# Nanobody designs against an anti-sigma factor antagonist

The target was an anti-sigma factor antagonist from Desulfovibrionaceae.

Target sequence: MELIVTTTGPVTVLKIDGRLDSGSSKELEDKVMGVVTGGATKVVMDFGGVDYINSSGLRVLLMAFQHLKRGGGMLHLCDIKDYMREVFEISGYNELFPIFPDQAQAVAGFKG

Starting nanobody, numbered sequentially along the chain: EVQLVESGGGLVQAGGSLRLSCVASGIDIGGKQMAWYRQPPGNERDWVATIANDYPAYADSVKGRFTVSRDNAKNTLYLQMNSLEPEDTATYYCWDQRNRIWGQGTLVTVSS

The two are predicted to dock like this:
Amino acid sequence: MELIVTTTGPVTVLKIDGRLDSGSSKELEDKVMGVVTGGATKVVMDFGGVDYINSSGLRVLLMAFQHLKRGGGMLHLCDIKDYMREVFEISGYNELFPIFPDQAQAVAGFKG
Amino acid sequence: EVQLVESGGGLVQAGGSLRLSCVASGIDIGGKQMAWYRQPPGNERDWVATIANDYPAYADSVKGRFTVSRDNAKNTLYLQMNSLEPEDTATYYCWDQRNRIWGQGTLVTVSS
């Protein structure tokens, strides 16, 4: 799993590439929690390079969401492939996170 | 069969307001990612607004003037357009990202 962190104005973008399984989810957790505890409040996670996610990966998203929400921030998701979208729908996580088709719209959602 | 039908377009003077409606059938739009696009005469379709899990996002050109919303009981997506400018003249389309379905469009003409 590879993670690229960029900033667009006040928004932090995390681009994830690879699989989110039990091993890689630990790496994701460490990096994401470092970003959110370091002060980021508007976070976009881009799933364009993600082909697989299990319960460990979904838990990391929930942890980040809960932390951001307590600090007055929010987590936006984008670029989820159709198959992965079904995983979020079955788990009910699509109702927790605003999901946008791409980064531009996910970033714009913080300005609206 | 999934169908999106836009209405509410027409001729309006600059500074005026219109409310567009997009009635969906064959799907329940509640909690879904829905969007408005517009196609100015002789140009490509441009993104206008998205509503993702009730979180709106807007293109910079319409921010502060347009509001996207939905009424789950009526299975209808709305676009409230205020402070209209001649540059807003376009055919406006409703878009369902999950099913990749376009509506037929409704023409908005803003005269100076």

All structures and binding effects described here were predicted by computation, and none was measured.

## Design 1: positions 53 and 57

Changing the binder's asparagine 53 to tryptophan and alanine 57 to isoleucine, both in CDR2, made predicted affinity much lower than the starting design's. Asn53 had hydrogen-bonded to the target's backbone at Asn94 and Phe97, while Ala57 lay against its Phe100 and Ala108. The variant had no reliable pose. Either larger side chain might have crowded the interface, but their effects could not be separated.

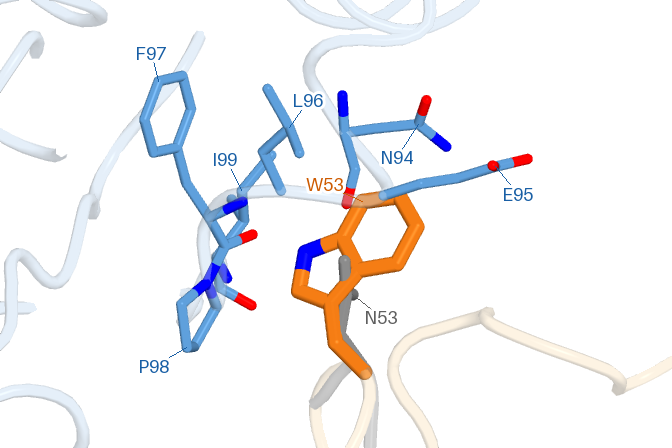
Asparagine 53 to tryptophan near target Asn94 and Phe97, overlaid on the earlier pose, with the old side chain gray, the new one orange and target residues blue. Only one of the repeated predictions is pictured each time, with dashes for its possible hydrogen bonds; a bond that most other predictions lack is treated as absent in the text.

## Design 2: positions 55 and 58

With tyrosine 55 to leucine and tyrosine 58 to arginine in CDR2, predicted affinity was again much lower. Tyr55 had rested on the target's Met74 and Pro98, whereas Tyr58 only grazed its Ala108. No convincing complex emerged to show whether the lost packing or the added charge was responsible.

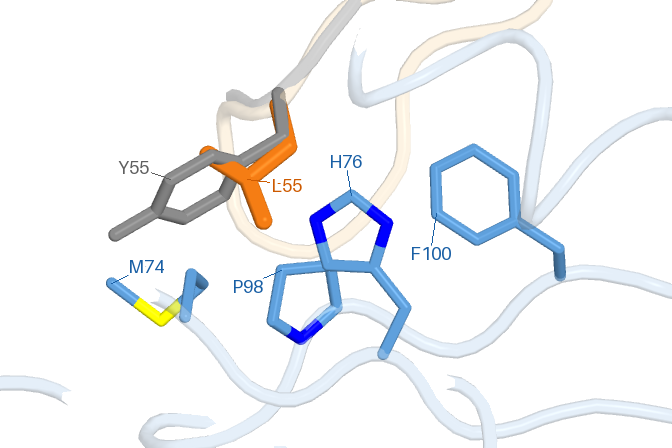
Tyrosine 55 to leucine near target Met74, His76 and Pro98, overlaid on the earlier pose.

## Design 3: position 33

The CDR1 replacement of glutamine 33 to threonine gave a far lower predicted affinity. Gln33 had packed against the target's Phe100, and with threonine the binder could not be placed confidently. In this arrangement of the loops, the shorter side chain may have fallen short of the ring.

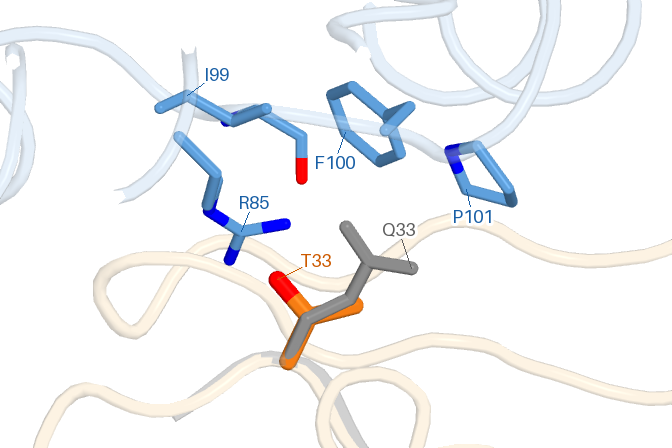
Glutamine 33 to threonine near target Ile99, Phe100 and Pro101, overlaid on the earlier pose.

## Design 4: position 97

Changing glutamine 97 to aspartate in CDR3 made predicted affinity higher. The glutamine had merely brushed the target's Pro101, but the aspartate formed a salt bridge with its Arg85. That pairing apparently outweighed any repulsion from the binder's Arg98, which now also lay near Arg85. This design became the current lead.

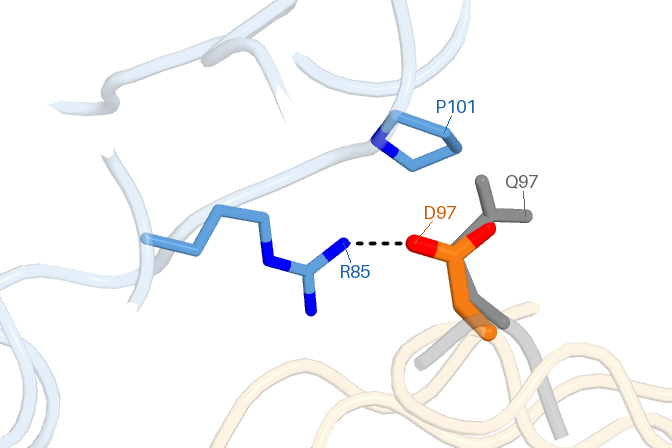
Glutamine 97 to aspartate, with target Arg85 and Pro101.

## Design 5: positions 52 and 55

Alanine 52 to valine and tyrosine 55 to glutamate, both in CDR2, left predicted affinity lower than the current lead's. Valine kept alanine's contacts with the target's Pro98 and Phe100. Glutamate gained a hydrogen bond to target His76 but gave up tyrosine's packing on Met74 and Pro98, and the binder's Gln33 came off Phe100. The new bond may not have repaid the lost packing.

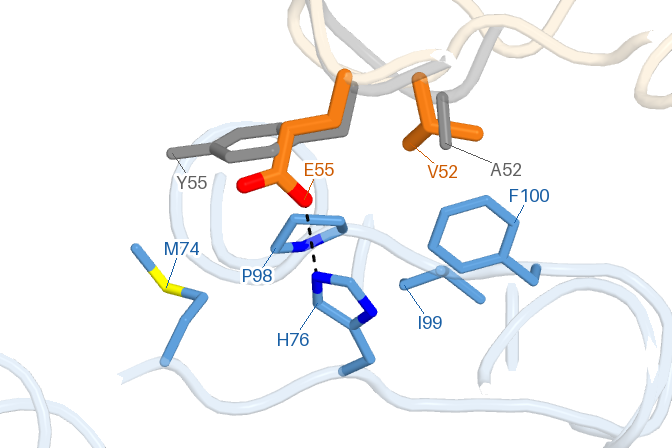
Tyrosine 55 to glutamate and alanine 52 to valine, with target Met74, His76, Pro98 and Phe100.

## Design 6: position 52

Predicted affinity was also lower with alanine 52 to valine alone. Valine touched the target's Ile99 as well as Pro98 and Phe100, so the contacts did not explain the decline. This replacement could, however, have accounted for some or all of the loss in design 5.

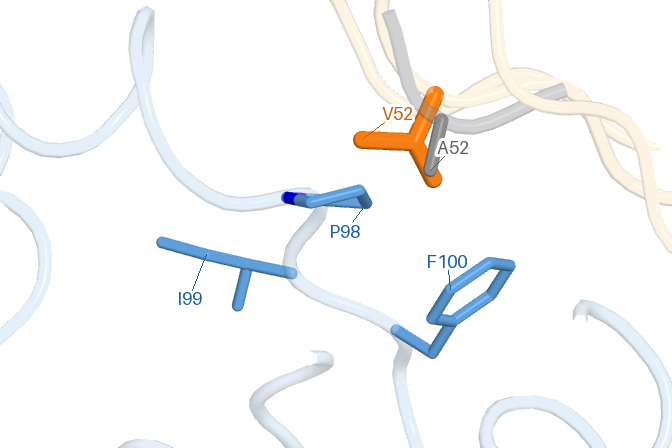
Alanine 52 to valine, with target Pro98, Ile99 and Phe100.

## Design 7: positions 53, 56 and 100

Combining asparagine 53 to glycine and proline 56 to alanine in CDR2 with arginine 100 to glutamine in CDR3 made predicted affinity much lower. The replacements removed the amide bonded to the target's Phe97 backbone, a proline just touching its Gly109, and the charge paired with its Asp82. The pose became uncertain, and no single replacement could be blamed.

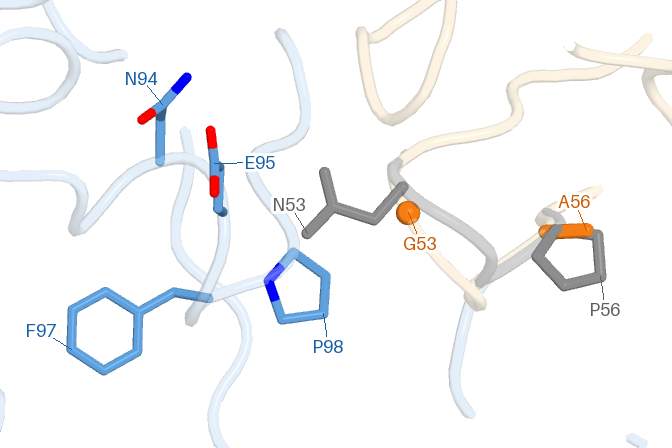
Asparagine 53 to glycine and proline 56 to alanine, overlaid on the earlier pose, with target Asn94, Glu95, Phe97 and Pro98.

## Design 8: position 100

On its own, arginine 100 to glycine lowered predicted affinity. The salt bridge to the target's Asp82 disappeared, and glycine made no lasting contact. The binder's Gln33 and framework Tyr37 gained hydrogen bonds to the target's Phe100 backbone and Gln105, respectively, but these seemed insufficient to replace the charge pair.

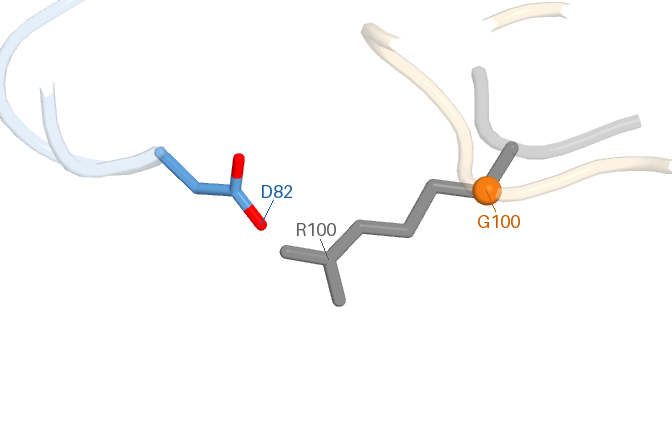
Arginine 100 to glycine, with target Asp82.

## Design 9: positions 50, 97 and 100

This design took threonine 50 to serine in CDR2, with aspartate 97 to tyrosine and arginine 100 to histidine in CDR3. Its predicted affinity was far lower. Thr50 had packed against the target's Phe100 and hydrogen-bonded to its Gln105, while the CDR3 residues had paired with its Arg85 and Asp82. Giving up both charged side chains plausibly hurt, although no dependable pose remained to inspect.

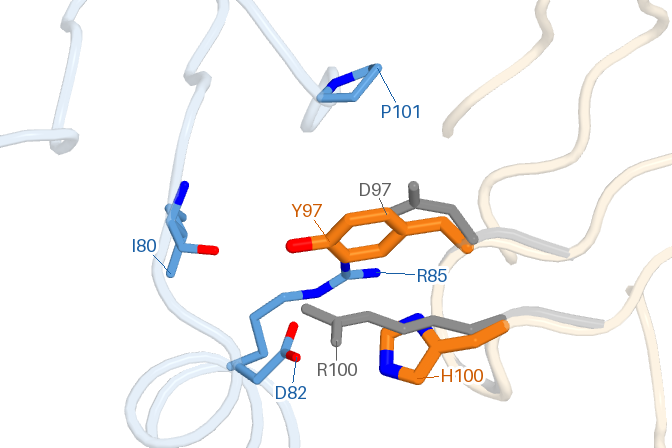
Aspartate 97 to tyrosine and arginine 100 to histidine near target Asp82 and Arg85, overlaid on the earlier pose.

## Design 10: position 53

Asparagine 53 to aspartate gave a much lower predicted affinity, with no credible pose. The two side chains are similar in shape, but aspartate cannot donate a hydrogen bond, as asparagine presumably did to the target's Phe97 backbone. A negative charge near backbone carbonyls and target Glu95 was probably unwelcome too.

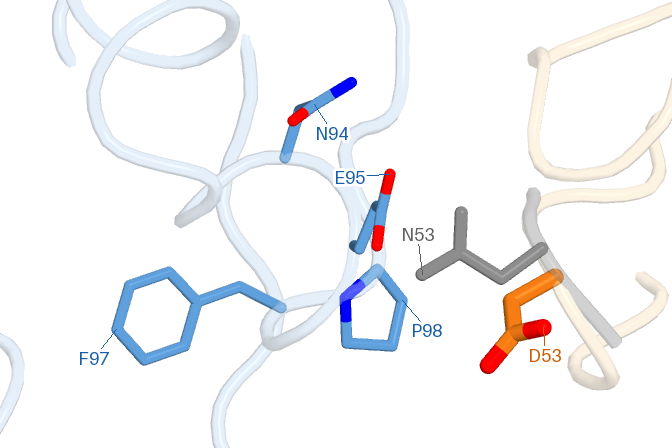
Asparagine 53 to aspartate near target Asn94, Glu95 and Phe97, overlaid on the earlier pose.

## Design 11: position 56

Proline 56 to glycine resulted in lower predicted affinity. Proline had only skimmed the target's Gly109, and glycine made similarly faint contact with its Ala108, Gly109 and Gly112. Those contacts explained little. Proline restricts the backbone, so its value may have lain in holding CDR2 in shape.

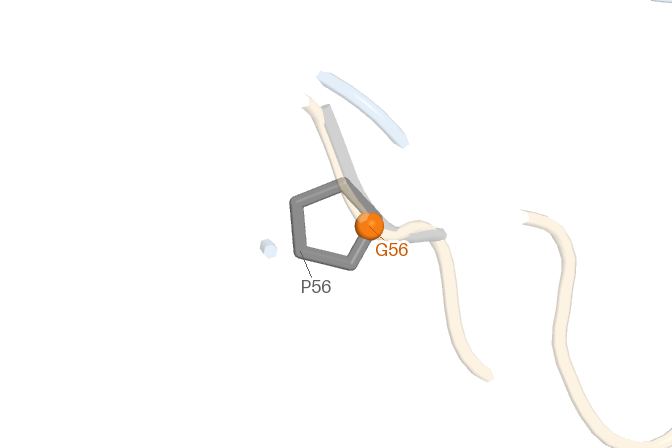
Proline 56 to glycine, with no target residue close enough to be drawn.

## Design 12: positions 50 and 57

Threonine 50 to proline together with alanine 57 to glutamine left predicted affinity far lower. Both original residues had packed against the target's Phe100, with Thr50 also bonding to its Gln105 and Ala57 touching its Ala108. Proline lacks the hydroxyl and could have distorted the backbone, while glutamine may have been too large. Without a trustworthy pose, both explanations remained open.

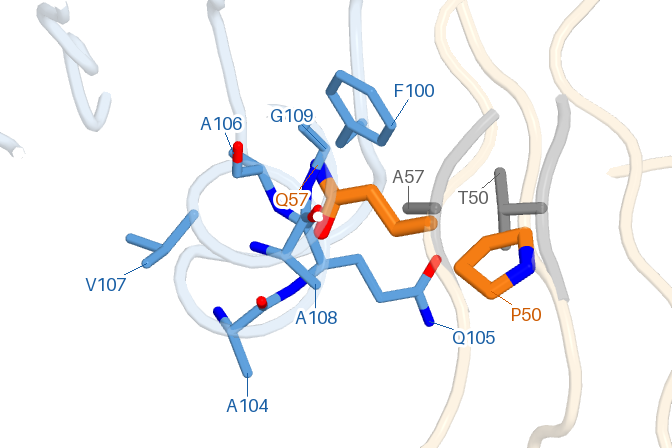
Alanine 57 to glutamine and threonine 50 to proline near target Phe100, Gln105 and Ala108, overlaid on the earlier pose.

## Design 13: positions 52 and 58

Pairing alanine 52 to valine with tyrosine 58 to phenylalanine gave a higher predicted affinity. The binder shifted, and Val52 lay along target residues Glu95 to Pro98, where alanine had met Pro98 and Phe100. In CDR1, Lys32 reached target Glu95, and Gln33 hydrogen-bonded to the backbone at target Asn94 and Ile99. Gln33 lost its packing on the target's Phe100 and Pro101, and Thr50 also left Phe100.

Since valine alone had lowered predicted affinity, removing the hydroxyl at position 58 made the difference in this background. Phe58 only brushed the target's Ala108 and Gly109, so the effect was probably indirect, through the altered pose. This design became the current lead.

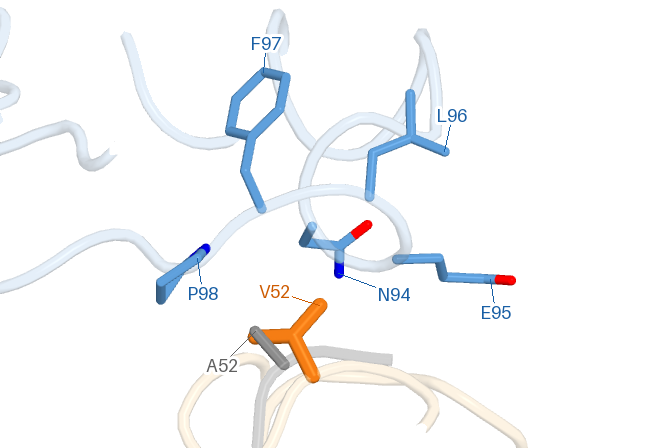
Alanine 52 to valine, with the old binder overlaid on the new pose beside target Asn94 to Pro98.

## Design 14: positions 53, 55 and 58

Three CDR2 replacements, asparagine 53 to phenylalanine, tyrosine 55 to glutamate and phenylalanine 58 to lysine, made predicted affinity much lower. Asn53 had by now retained only a faint contact with target Glu95, whereas Phe53 packed along Glu95 to Pro98. Glu55 kept tyrosine's hydrogen bond to target His76 and its contact with Pro98, but lost Met74. Lys58 hardly met the target.

The pose moved again, restoring the binder's Thr50 to target Phe100 and Gln105 but undoing the CDR1 contacts gained in design 13. These exchanges did not clearly explain so large a drop.

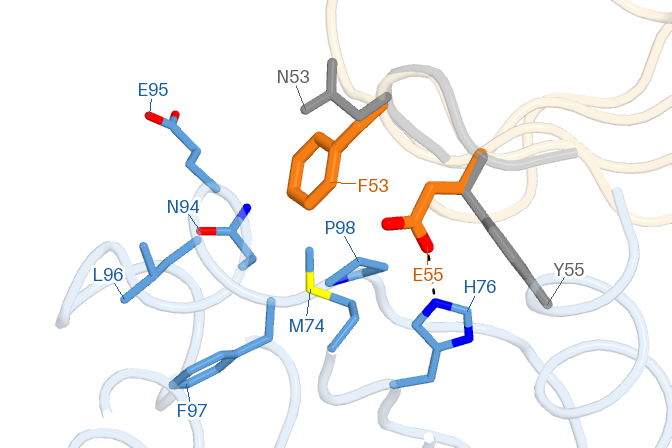
Tyrosine 55 to glutamate and asparagine 53 to phenylalanine, with the old binder overlaid on the new pose beside target His76 and Glu95 to Pro98.

## Design 15: positions 33, 53 and 55

With glutamine 33 to threonine, asparagine 53 to phenylalanine and tyrosine 55 to glutamate, predicted affinity was much higher. Phe53 again covered target residues Glu95 to Pro98, and Glu55 bonded to target His76 while resting on Pro98. Thr33 lost glutamine's backbone bond to target Asn94, kept the bond to Ile99 and packed against Pro101.

As the pose shifted, the binder's framework Tyr37 and Trp47 hydrogen-bonded to target Gln105, and Trp47 traded packing on Phe100 for Ala108. The binder's Lys32 and Val52 left target Glu95.

This design differed from design 14 only in having Thr33 and retaining Phe58, so one or both accounted for the gap. Threonine 33 had been harmful in design 3, suggesting that its fit depended on the surrounding residues and pose. All three replacements were carried into the current lead.

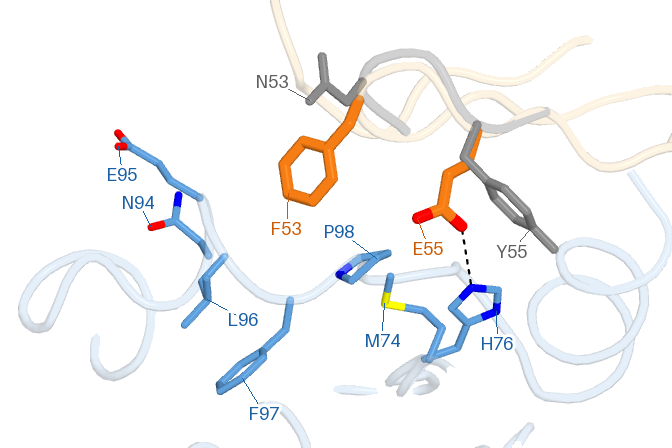
Tyrosine 55 to glutamate and asparagine 53 to phenylalanine, with the old binder overlaid on the new pose beside target Met74, His76 and Glu95 to Pro98.

## Design 16: position 98

Predicted affinity was lower after changing arginine 98 to lysine in CDR3. Lysine preserved the salt bridge to the target's Glu89 but lost arginine's packing against its Arg85. Like charges still met, because the binder's Arg100 now lay close to Arg85. Arginine's broad, flat guanidinium group seemed to offer a fit that charge alone could not.

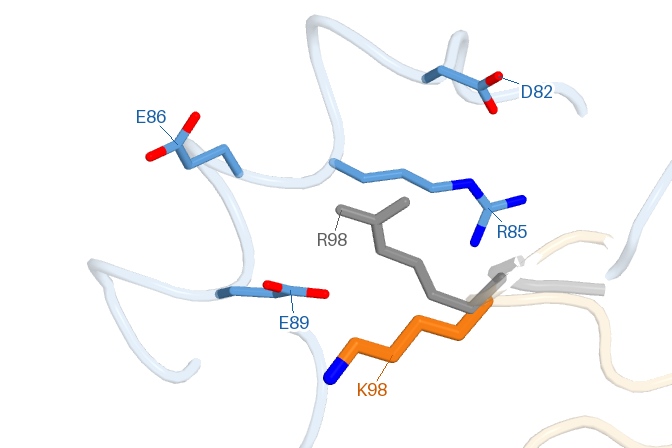
Arginine 98 to lysine, with target Asp82, Arg85, Glu86 and Glu89.

## Design 17: position 97

Returning aspartate 97 to glutamine made predicted affinity much lower. Asp97 had paired with the target's Arg85 and packed against its Pro101, and the neutral replacement left no well-defined pose. Together with design 4, this supported a negative charge here in two different backgrounds.

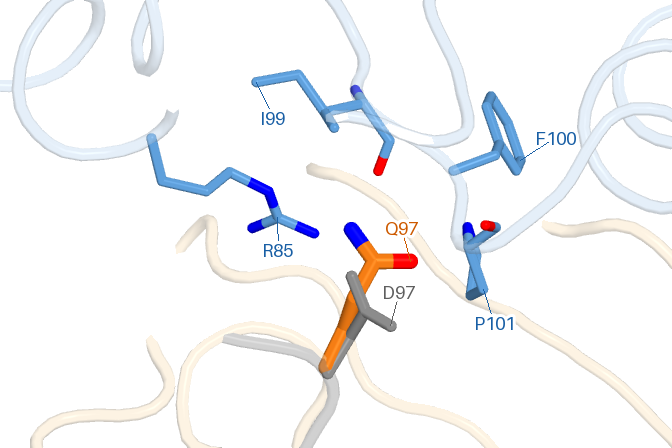
Aspartate 97 to glutamine near target Arg85 and Pro101, overlaid on the earlier pose.

## Design 18: positions 33, 57 and 98

Threonine 33 to isoleucine, alanine 57 to glycine and arginine 98 to tyrosine together gave a far lower predicted affinity. They removed a hydroxyl near the target's Ile99 backbone, a methyl against its Ala108 and the charge paired with its Glu89. Any of these losses could have contributed, and the binder could no longer be positioned reliably.

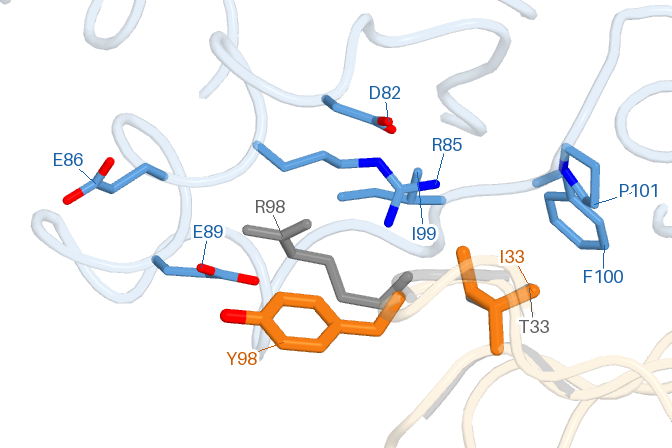
Threonine 33 to isoleucine and arginine 98 to tyrosine near target Glu89, Ile99 and Pro101, overlaid on the earlier pose.

## What the predictions favored

Design 15 was the best overall, with a confidently modelled interface and much higher predicted affinity than the start. It carried Thr33, Val52, Phe53, Glu55, Phe58 and Asp97.

Its sequence: EVQLVESGGGLVQAGGSLRLSCVASGIDIGGKTMAWYRQPPGNERDWVATIVFDEPAFADSVKGRFTVSRDNAKNTLYLQMNSLEPEDTATYYCWDDRNRIWGQGTLVTVSS

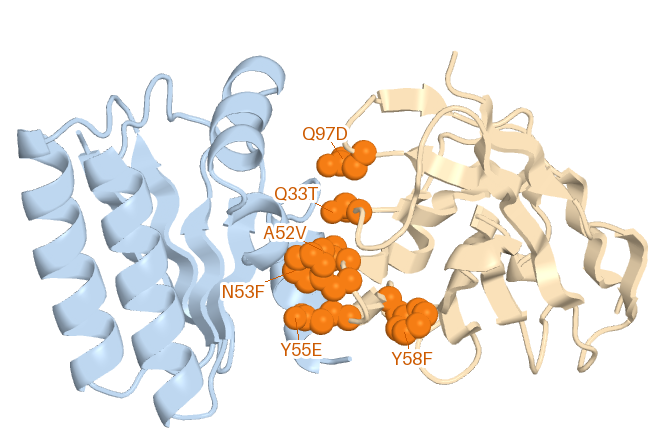
The whole final complex, with the target pale blue, the binder pale orange and side chains that differ from the start as orange spheres.

The clearest preference was for complementary charges in CDR3: aspartate at 97 for the target's Arg85, arginine at 98 for its Glu89, and arginine at 100 for its Asp82.

Along target residues Glu95 to Pro101, the predictions favored nonpolar packing from the binder's Val52 and Phe53, flanked by Thr33 bonding to the Ile99 backbone and Glu55 bonding to His76. These residues were favored as a set, alongside Phe58, and Thr33 and Val52 had each lowered predicted affinity when introduced alone.

The target's helix from Gln105 to Lys111 was met by hydrogen-bonding side chains at binder positions 37, 47 and 50, a small alanine at 57 and framework Lys63, with Thr50 also covering target Phe100. The framework positions were never varied, and 50 and 57 changed only in combinations, so their requirements were less certain.

The predictions argued against removing the CDR3 charges, shortening Arg98 to lysine, placing aspartate at 53 or loosening Pro56 to glycine. Positive charge at 58 was also suspect, though never tested alone. Overall, they favored a charge-matched CDR3 beside a closely packed CDR2 whose residues suited the same pose.